A phenylalanine on a helix of the target, a DUF1508 domain-containing protein from Enterobacteriaceae, marks this site, together with a tryptophan and an open strand edge. The binder is an 85-residue minibinder. All structures and binding effects here are computed predictions, not experimental measurements.

Target sequence: MCINFVISNTSHTSWTWRIVNENGETIATSSQTFETRYYCIDDAEKFQQSIPNAGFYDFAGIPIDEMNLSNGRTHKGKKPIKIA

Starting binder: SEEELIRFLEILAIQFLRLYDRFQIIVPVSSMSERERRRLFERLRRIFRRLAREHGFSVEDGMEREGGRIKLVFDFRRRPPGSSQ

Backbone model:
């Protein structure tokens, strides 16, 4: 199973994340929201520790380069994904 | 495989149960036959109802059909303190 985290917001101060499959289809969400993109990504990263082969992407499917280096390996070569 | 999918979704749900008070697990099943959808739904329903009960959550489940898309939805909510349910 290949999954990815999608970071999005409804306002400058209301951020959330969801998990999508390889087709960009949502497979998990929570009601939790965060005041900043950083807090949102940080929470998603803590959750990601138990999920293999996950990348981080913004609303448009563009890789979030800084977060994709969290395991000490470069994520160079990550491509944009299509979000459904 | 169905077994691999179920194992993955169980692990995913357990992680959400430890960290959050409300979350959803959503399973796209449009590409499956109706027989496969019902079998998977019943298997996941049993697992998630047990997990919810064990962690002090309620779970509402259903099969949703919208615009040619079919998905199983499991909506978990932590029960308020003092609830007997």
């Amino acid at each position: 199973m290949c999954i990815n985290f999608v970071i999005s917001n409804t306002s400058h101060t209301s951020w959330t994340w969801r998990i999508v499959n390889e087709n960009g289809e949502t497979i998990a969400t929570s009601s939790q929201t965060f005041e900043t993109r950083y807090y949102c990504i940080d929470d998603a990263e803590k959750f990601q520790q138990s999920i293999p082969n996950a990348g981080f992407y913004d609303f448009a499917g563009i890789p979030i380069d800084e977060m994709n280096l969290s395991n000490g390996r470069t994520h160079k070569g990550k491509k944009p994904i299509k979000i459904a | 495989s169905e077994e691999e999918l179920i194992r993955f979704l169980e692990i995913l749900a357990i992680q959400f149960l430890r960290l959050y008070d409300r979350f959803q697990i959503i399973v796209p099943v449009s590409s499956m036959s109706e027989r496969e959808r019902r079998r998977l739904f019943e298997r996941l329903r049993r697992i998630f109802r047990r997990l919810a009960r064990e962690h002090g959550f309620s779970v509402e489940d259903g099969m949703e059909r919208e615009g040619g898309r079919i998905k199983l939805v499991f909506d978990f909510r932590r029960r308020p303190p003092g609830s007997s349910q």

The binder's first helix lays Leu12, Gln15, Phe16 and Leu19 against that phenylalanine, target Phe47. Binder Tyr20 follows in a loop, and then the binder's first strand pairs with the target's backbone from Ile27 to Ser31.

## Step 1: Y20F

Y20F is expected to weaken the complex greatly. Binder Tyr20 rests against target Trp17, Gln32 and Phe47 and hydrogen-bonds to Asp43. Phenylalanine keeps the ring but lacks the hydroxyl, which suggests that this bond matters, although the variant cannot be placed reliably. The starting design remains the current lead.

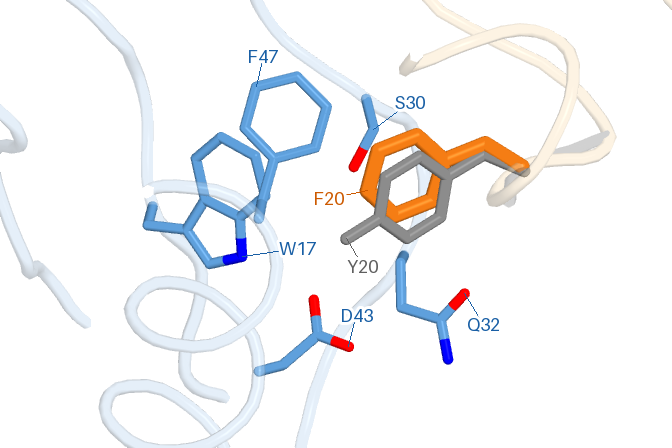
Y20F laid onto the earlier pose, with the old side chain gray, the new one orange, and target Trp17, Gln32, Asp43 and Phe47 blue. Only one of the repeated predictions is pictured each time, with dashes for its possible hydrogen bonds; a bond that most other predictions lack is treated as absent in the text.

## Step 2: F16L

With F16L, predicted binding moves sharply downward. Binder Phe16 reaches from the helix to target Trp17, Ile19, Ala28 and Phe47, bridging strands and helix. Leucine is hydrophobic too, but probably too small to fill that space. No dependable pose emerges, and the change is dropped.

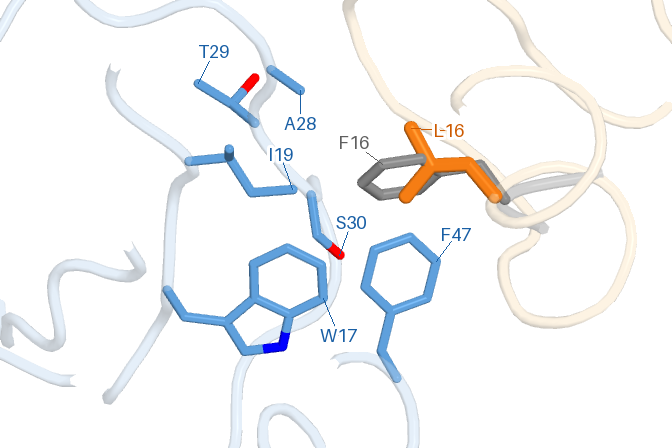
F16L among target Trp17, Ile19, Ala28 and Phe47.

## Step 3: F8M/F16M

Modelled affinity after F8M/F16M is reduced. Binder Phe8 lies against target Met1 and Ile3, so two separate aromatic contacts give way to flexible methionines. These may fit less snugly than rings, but the pose is uncertain and neither change can be blamed alone. Neither is kept.

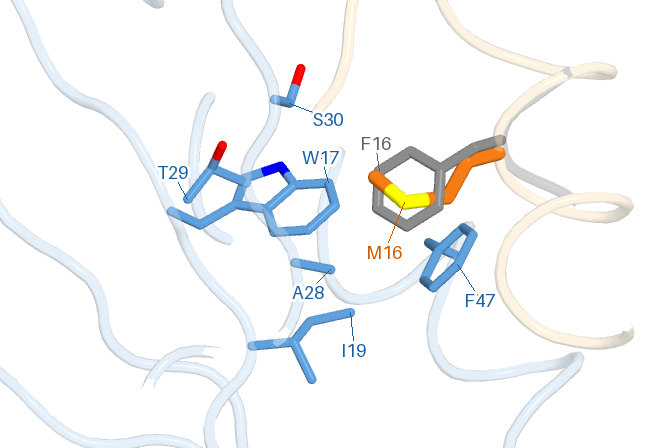
F16M beside target Trp17, Ile19, Ala28 and Phe47.

## Step 4: I26H

It seems that I26H, placed in the current lead, makes little difference to predicted binding. On the binder's first strand, histidine touches target Thr26 and Ile27 as isoleucine does and keeps the backbone hydrogen bond to Ile27, though binder Phe23 loses contact with target Ser30. The preserved strand pairing may explain the tolerance. Isoleucine stays.

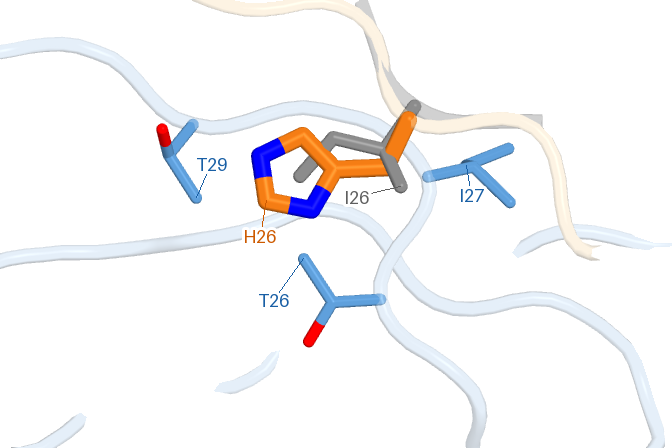
I26H next to target Thr26, Ile27 and Thr29.

## Step 5: F16N

The binder is altered by F16N, and its computed grip loosens greatly. A small polar amide replaces the ring lying among target Trp17, Ile19, Ala28 and Phe47. There is no trustworthy pose to inspect, but asparagine would probably leave a gap and be costly to bury. The current lead stands.

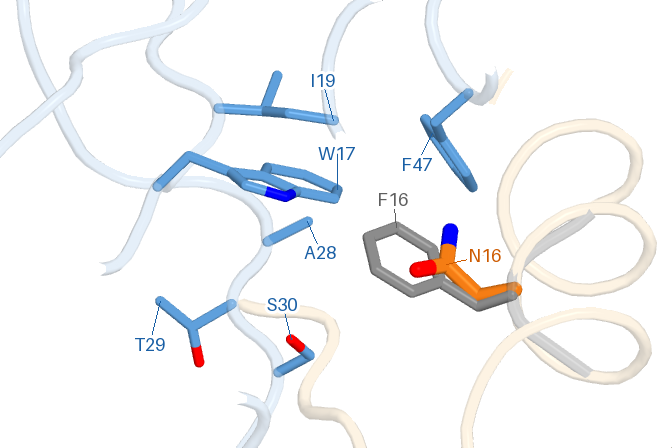
F16N laid onto the earlier pose, with target Trp17, Ile19, Ala28 and Phe47.

## Step 6: Q15H/I26F

Q15H/I26F renders the binder less sticky in the prediction. Binder His15 still meets target Phe47 and reaches Ile51 and Ala54, but gives up glutamine's hydrogen bond to Ser50. Binder Phe26 keeps the strand pairing and adds target Thr29, which binder Gln24 now also leans on, while binder Phe23 leaves target Ser30. The added packing may not repay these losses, though the two changes cannot be separated. Both are dropped.

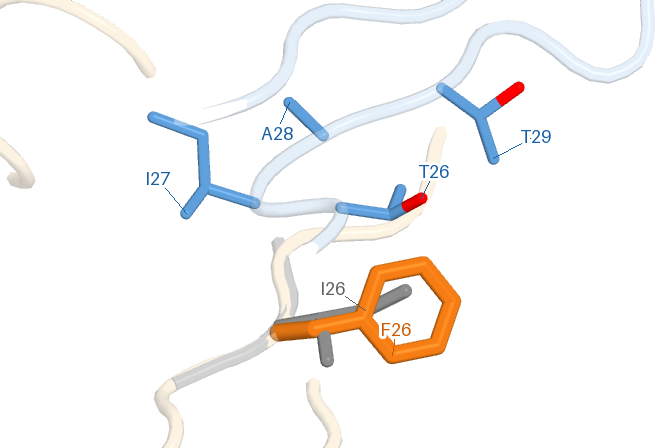
I26F with target Thr26, Ile27 and Thr29, the old binder laid onto the new pose.

## Step 7: F8Q/R22E

F8Q/R22E is expected to weaken the complex severely. Glutamine puts a polar group where binder Phe8 meets target Met1 and Ile3, and glutamate reverses the charge of binder Arg22, which pairs with target Ser31 through the backbone. Either could hurt, and without a reliable pose the cause stays open. Neither goes forward.

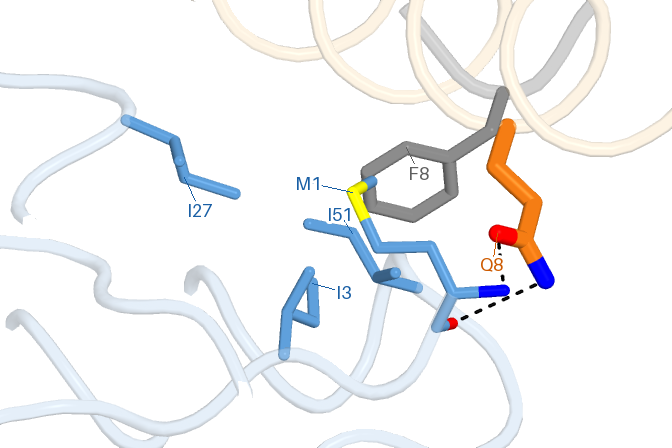
F8Q near target Met1, Ile3, Ile27 and Ile51.

## Step 8: L5D/F8L

For L5D/F8L, the direction of predicted binding is upward. Binder Leu5 only grazes target Met1, whereas Asp5 sits against it and hydrogen-bonds to its backbone. Binder Leu8 keeps target Met1 but loses Ile3, and binder Leu9 now joins in against Met1. The helix plausibly holds the start of the target chain more securely, though the credit belongs to the pair. This becomes the current lead.

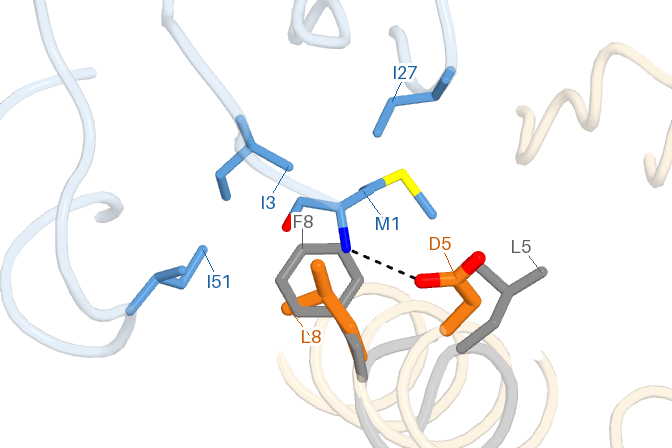
L5D/F8L with target Met1, Ile3, Ile27 and Ile51.

## Step 9: Y20F/I26D

Computed affinity after Y20F/I26D is greatly reduced. The binder loses the hydroxyl that bonds to target Asp43 and gains a charge where its Ile26 meets target Thr26 and Ile27. The variant has no convincing pose. Given step 1, Y20F could account for the drop, so we learn little about the aspartate. Both are discarded.

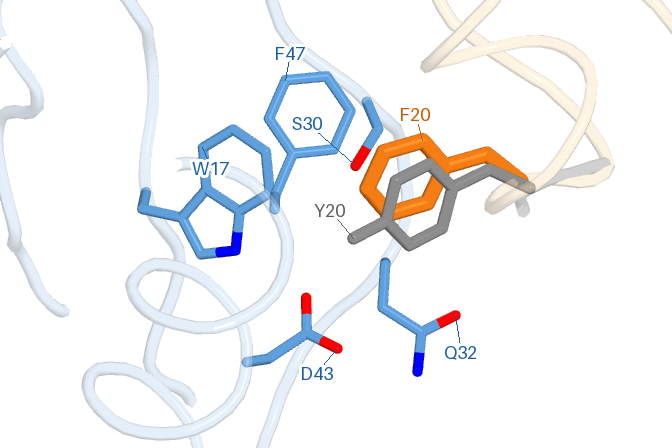
Y20F laid onto the earlier pose, beside target Trp17, Gln32, Asp43 and Phe47.

## Step 10: F23Y/I25M

Placed in the current lead, F23Y/I25M seems strongly unfavorable to modelled binding. On the binder's strand, Tyr23 meets target Ala28 instead of Ser30, and Met25 makes only glancing contact, like the isoleucine before it. Binder Phe16 and Tyr20 both lose target Ser30, and Tyr20 also loses Trp17, although binder Leu12 gains target Ile3. The pair appears to unsettle the neighboring aromatic cluster and is not kept.

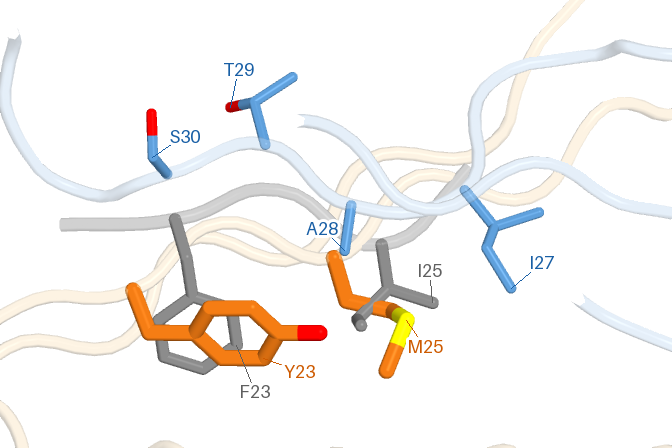
F23Y/I25M along target Ile27, Ala28, Thr29 and Ser30.

## Step 11: Y20F

The current lead is altered by Y20F alone, and its predicted grip is much looser. This time there is a pose to read: the ring still touches target Trp17, Ser30 and Gln32, but both the Asp43 hydrogen bond and the Phe47 contact are gone. The hydroxyl probably anchors the binder's loop, and tyrosine stays.

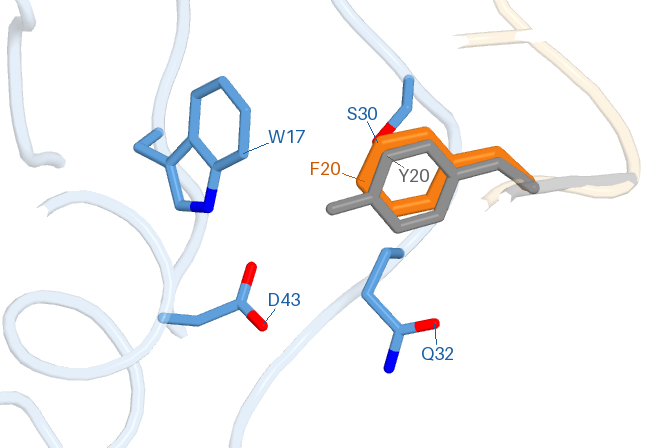
Y20F with target Trp17, Ser30, Gln32 and Asp43, the old binder laid onto the new pose.

## Step 12: Y20F/D61S

Y20F/D61S is predicted to render the binder far less sticky. Position 61, on the binder's second strand, has no lasting contact with the target before or after. Binder Phe20 retains all of tyrosine's packing partners, including target Phe47, and lacks only the bond to Asp43. That again points to the hydroxyl, though an indirect effect of D61S is possible. Neither is kept.

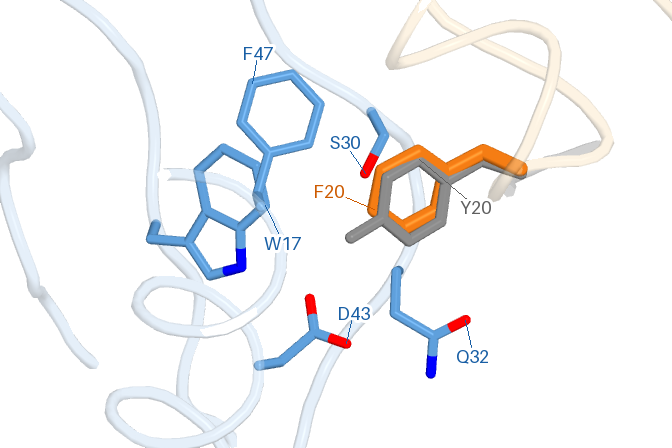
Y20F among target Trp17, Ser30, Gln32, Asp43 and Phe47.

## Step 13: Y20P

Y20P is expected to leave the complex much weaker. Proline removes both the ring that covers target Trp17 and Phe47 and the hydroxyl that reaches Asp43, and it may distort the binder's loop. The variant cannot be positioned with any assurance, and the current lead holds.

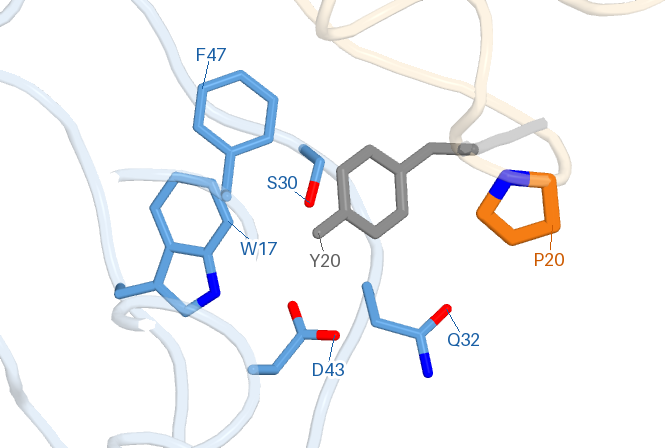
Y20P laid onto the earlier pose, with target Trp17, Gln32, Asp43 and Phe47.

## Step 14: Q15P

Q15P sends computed binding steeply downward. Proline touches target Phe47 and Ser50 as glutamine does, but farther along the helix binder Asp5 loses its packing and hydrogen bond with target Met1. Proline lacks the amide hydrogen that a helix needs, so a bend may be pulling that end away. Glutamine stays.

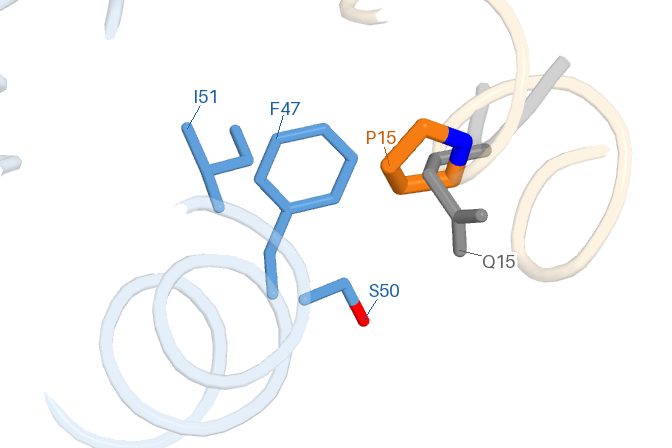
Q15P facing target Phe47, Ser50 and Ile51.

## Step 15: L19R

Predicted affinity after L19R is improved. At the end of the binder's helix, both leucine and arginine lie against target Phe47, so the contacts do not explain the gain. Arginine's aliphatic stem may preserve the packing while its charge complements nearby target Asp43, but no salt bridge is seen. The change joins L5D/F8L in the current lead.

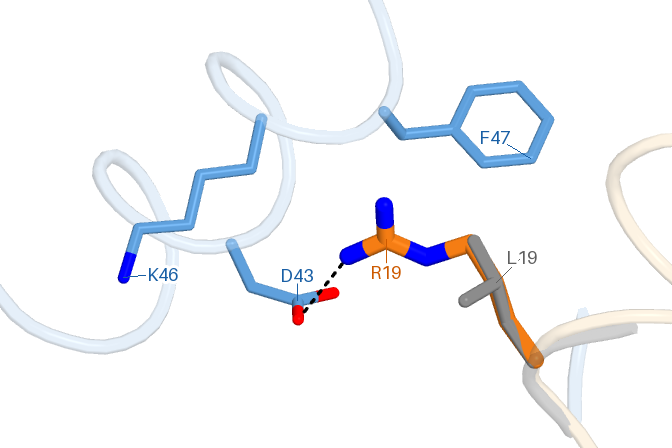
L19R near target Asp43, Lys46 and Phe47.

## Step 16: F16L

It seems that F16L, in the current lead, is highly unfavorable to predicted binding. Binder Phe16 touches target Trp17, Ile19, Ala28, Ser30 and Phe47, whereas leucine retains only Phe47. Added packing between binder Arg22 and target Ser31 does not compensate. Leucine apparently cannot reach across to the target's strands, and the change is dropped.

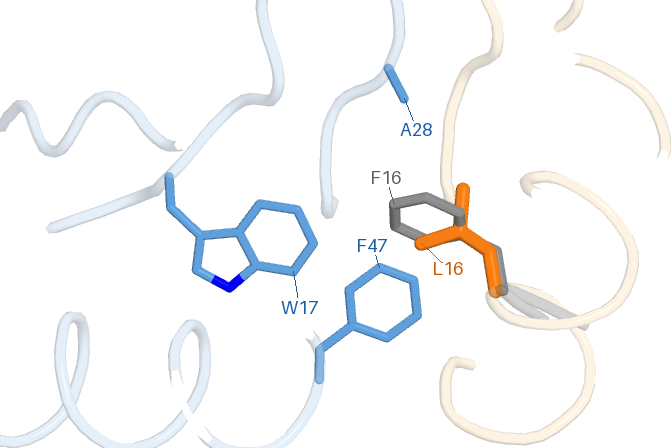
F16L with target Trp17, Ala28 and Phe47, the old binder laid onto the new pose.

## What the target wants

The best design carries L5D/F8L/L19R. It is predicted to bind far better than the starting design, with a confidently modelled interface.

Final binder: SEEEDIRLLEILAIQFLRRYDRFQIIVPVSSMSERERRRLFERLRRIFRRLAREHGFSVEDGMEREGGRIKLVFDFRRRPPGSSQ

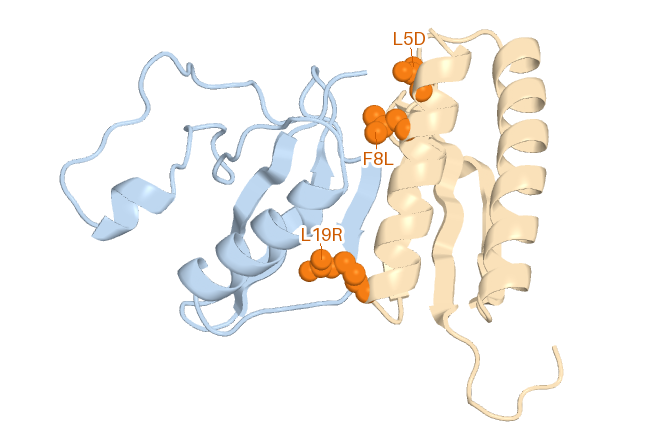
The whole final complex, with the target pale blue, the binder pale orange and the side chains changed by L5D/F8L/L19R as orange spheres.

The predictions favor two aromatic anchors on the binder: phenylalanine at 16, spanning the hydrophobic space between the target's strands and Phe47, and tyrosine at 20, with its ring on target Trp17 and its hydroxyl on Asp43. Beside them, binder positions 22, 24 and 26 pair through the backbone with target Ser31, Thr29 and Ile27, and position 26 accepts histidine about as well as isoleucine.

The predicted gains lie toward the ends of the binder's helix, with Asp5 and Leu8 together around target Met1, and Arg19 against target Phe47. Between them, binder Gln15 offers a hydrogen bond to target Ser50. The predictions argue against smaller or polar side chains at binder position 16, losing the hydroxyl at 20, and proline within the helix. F23Y/I25M, F8Q/R22E, F8M/F16M and Q15H/I26F are also disfavored, though only as pairs, since their individual effects are unresolved.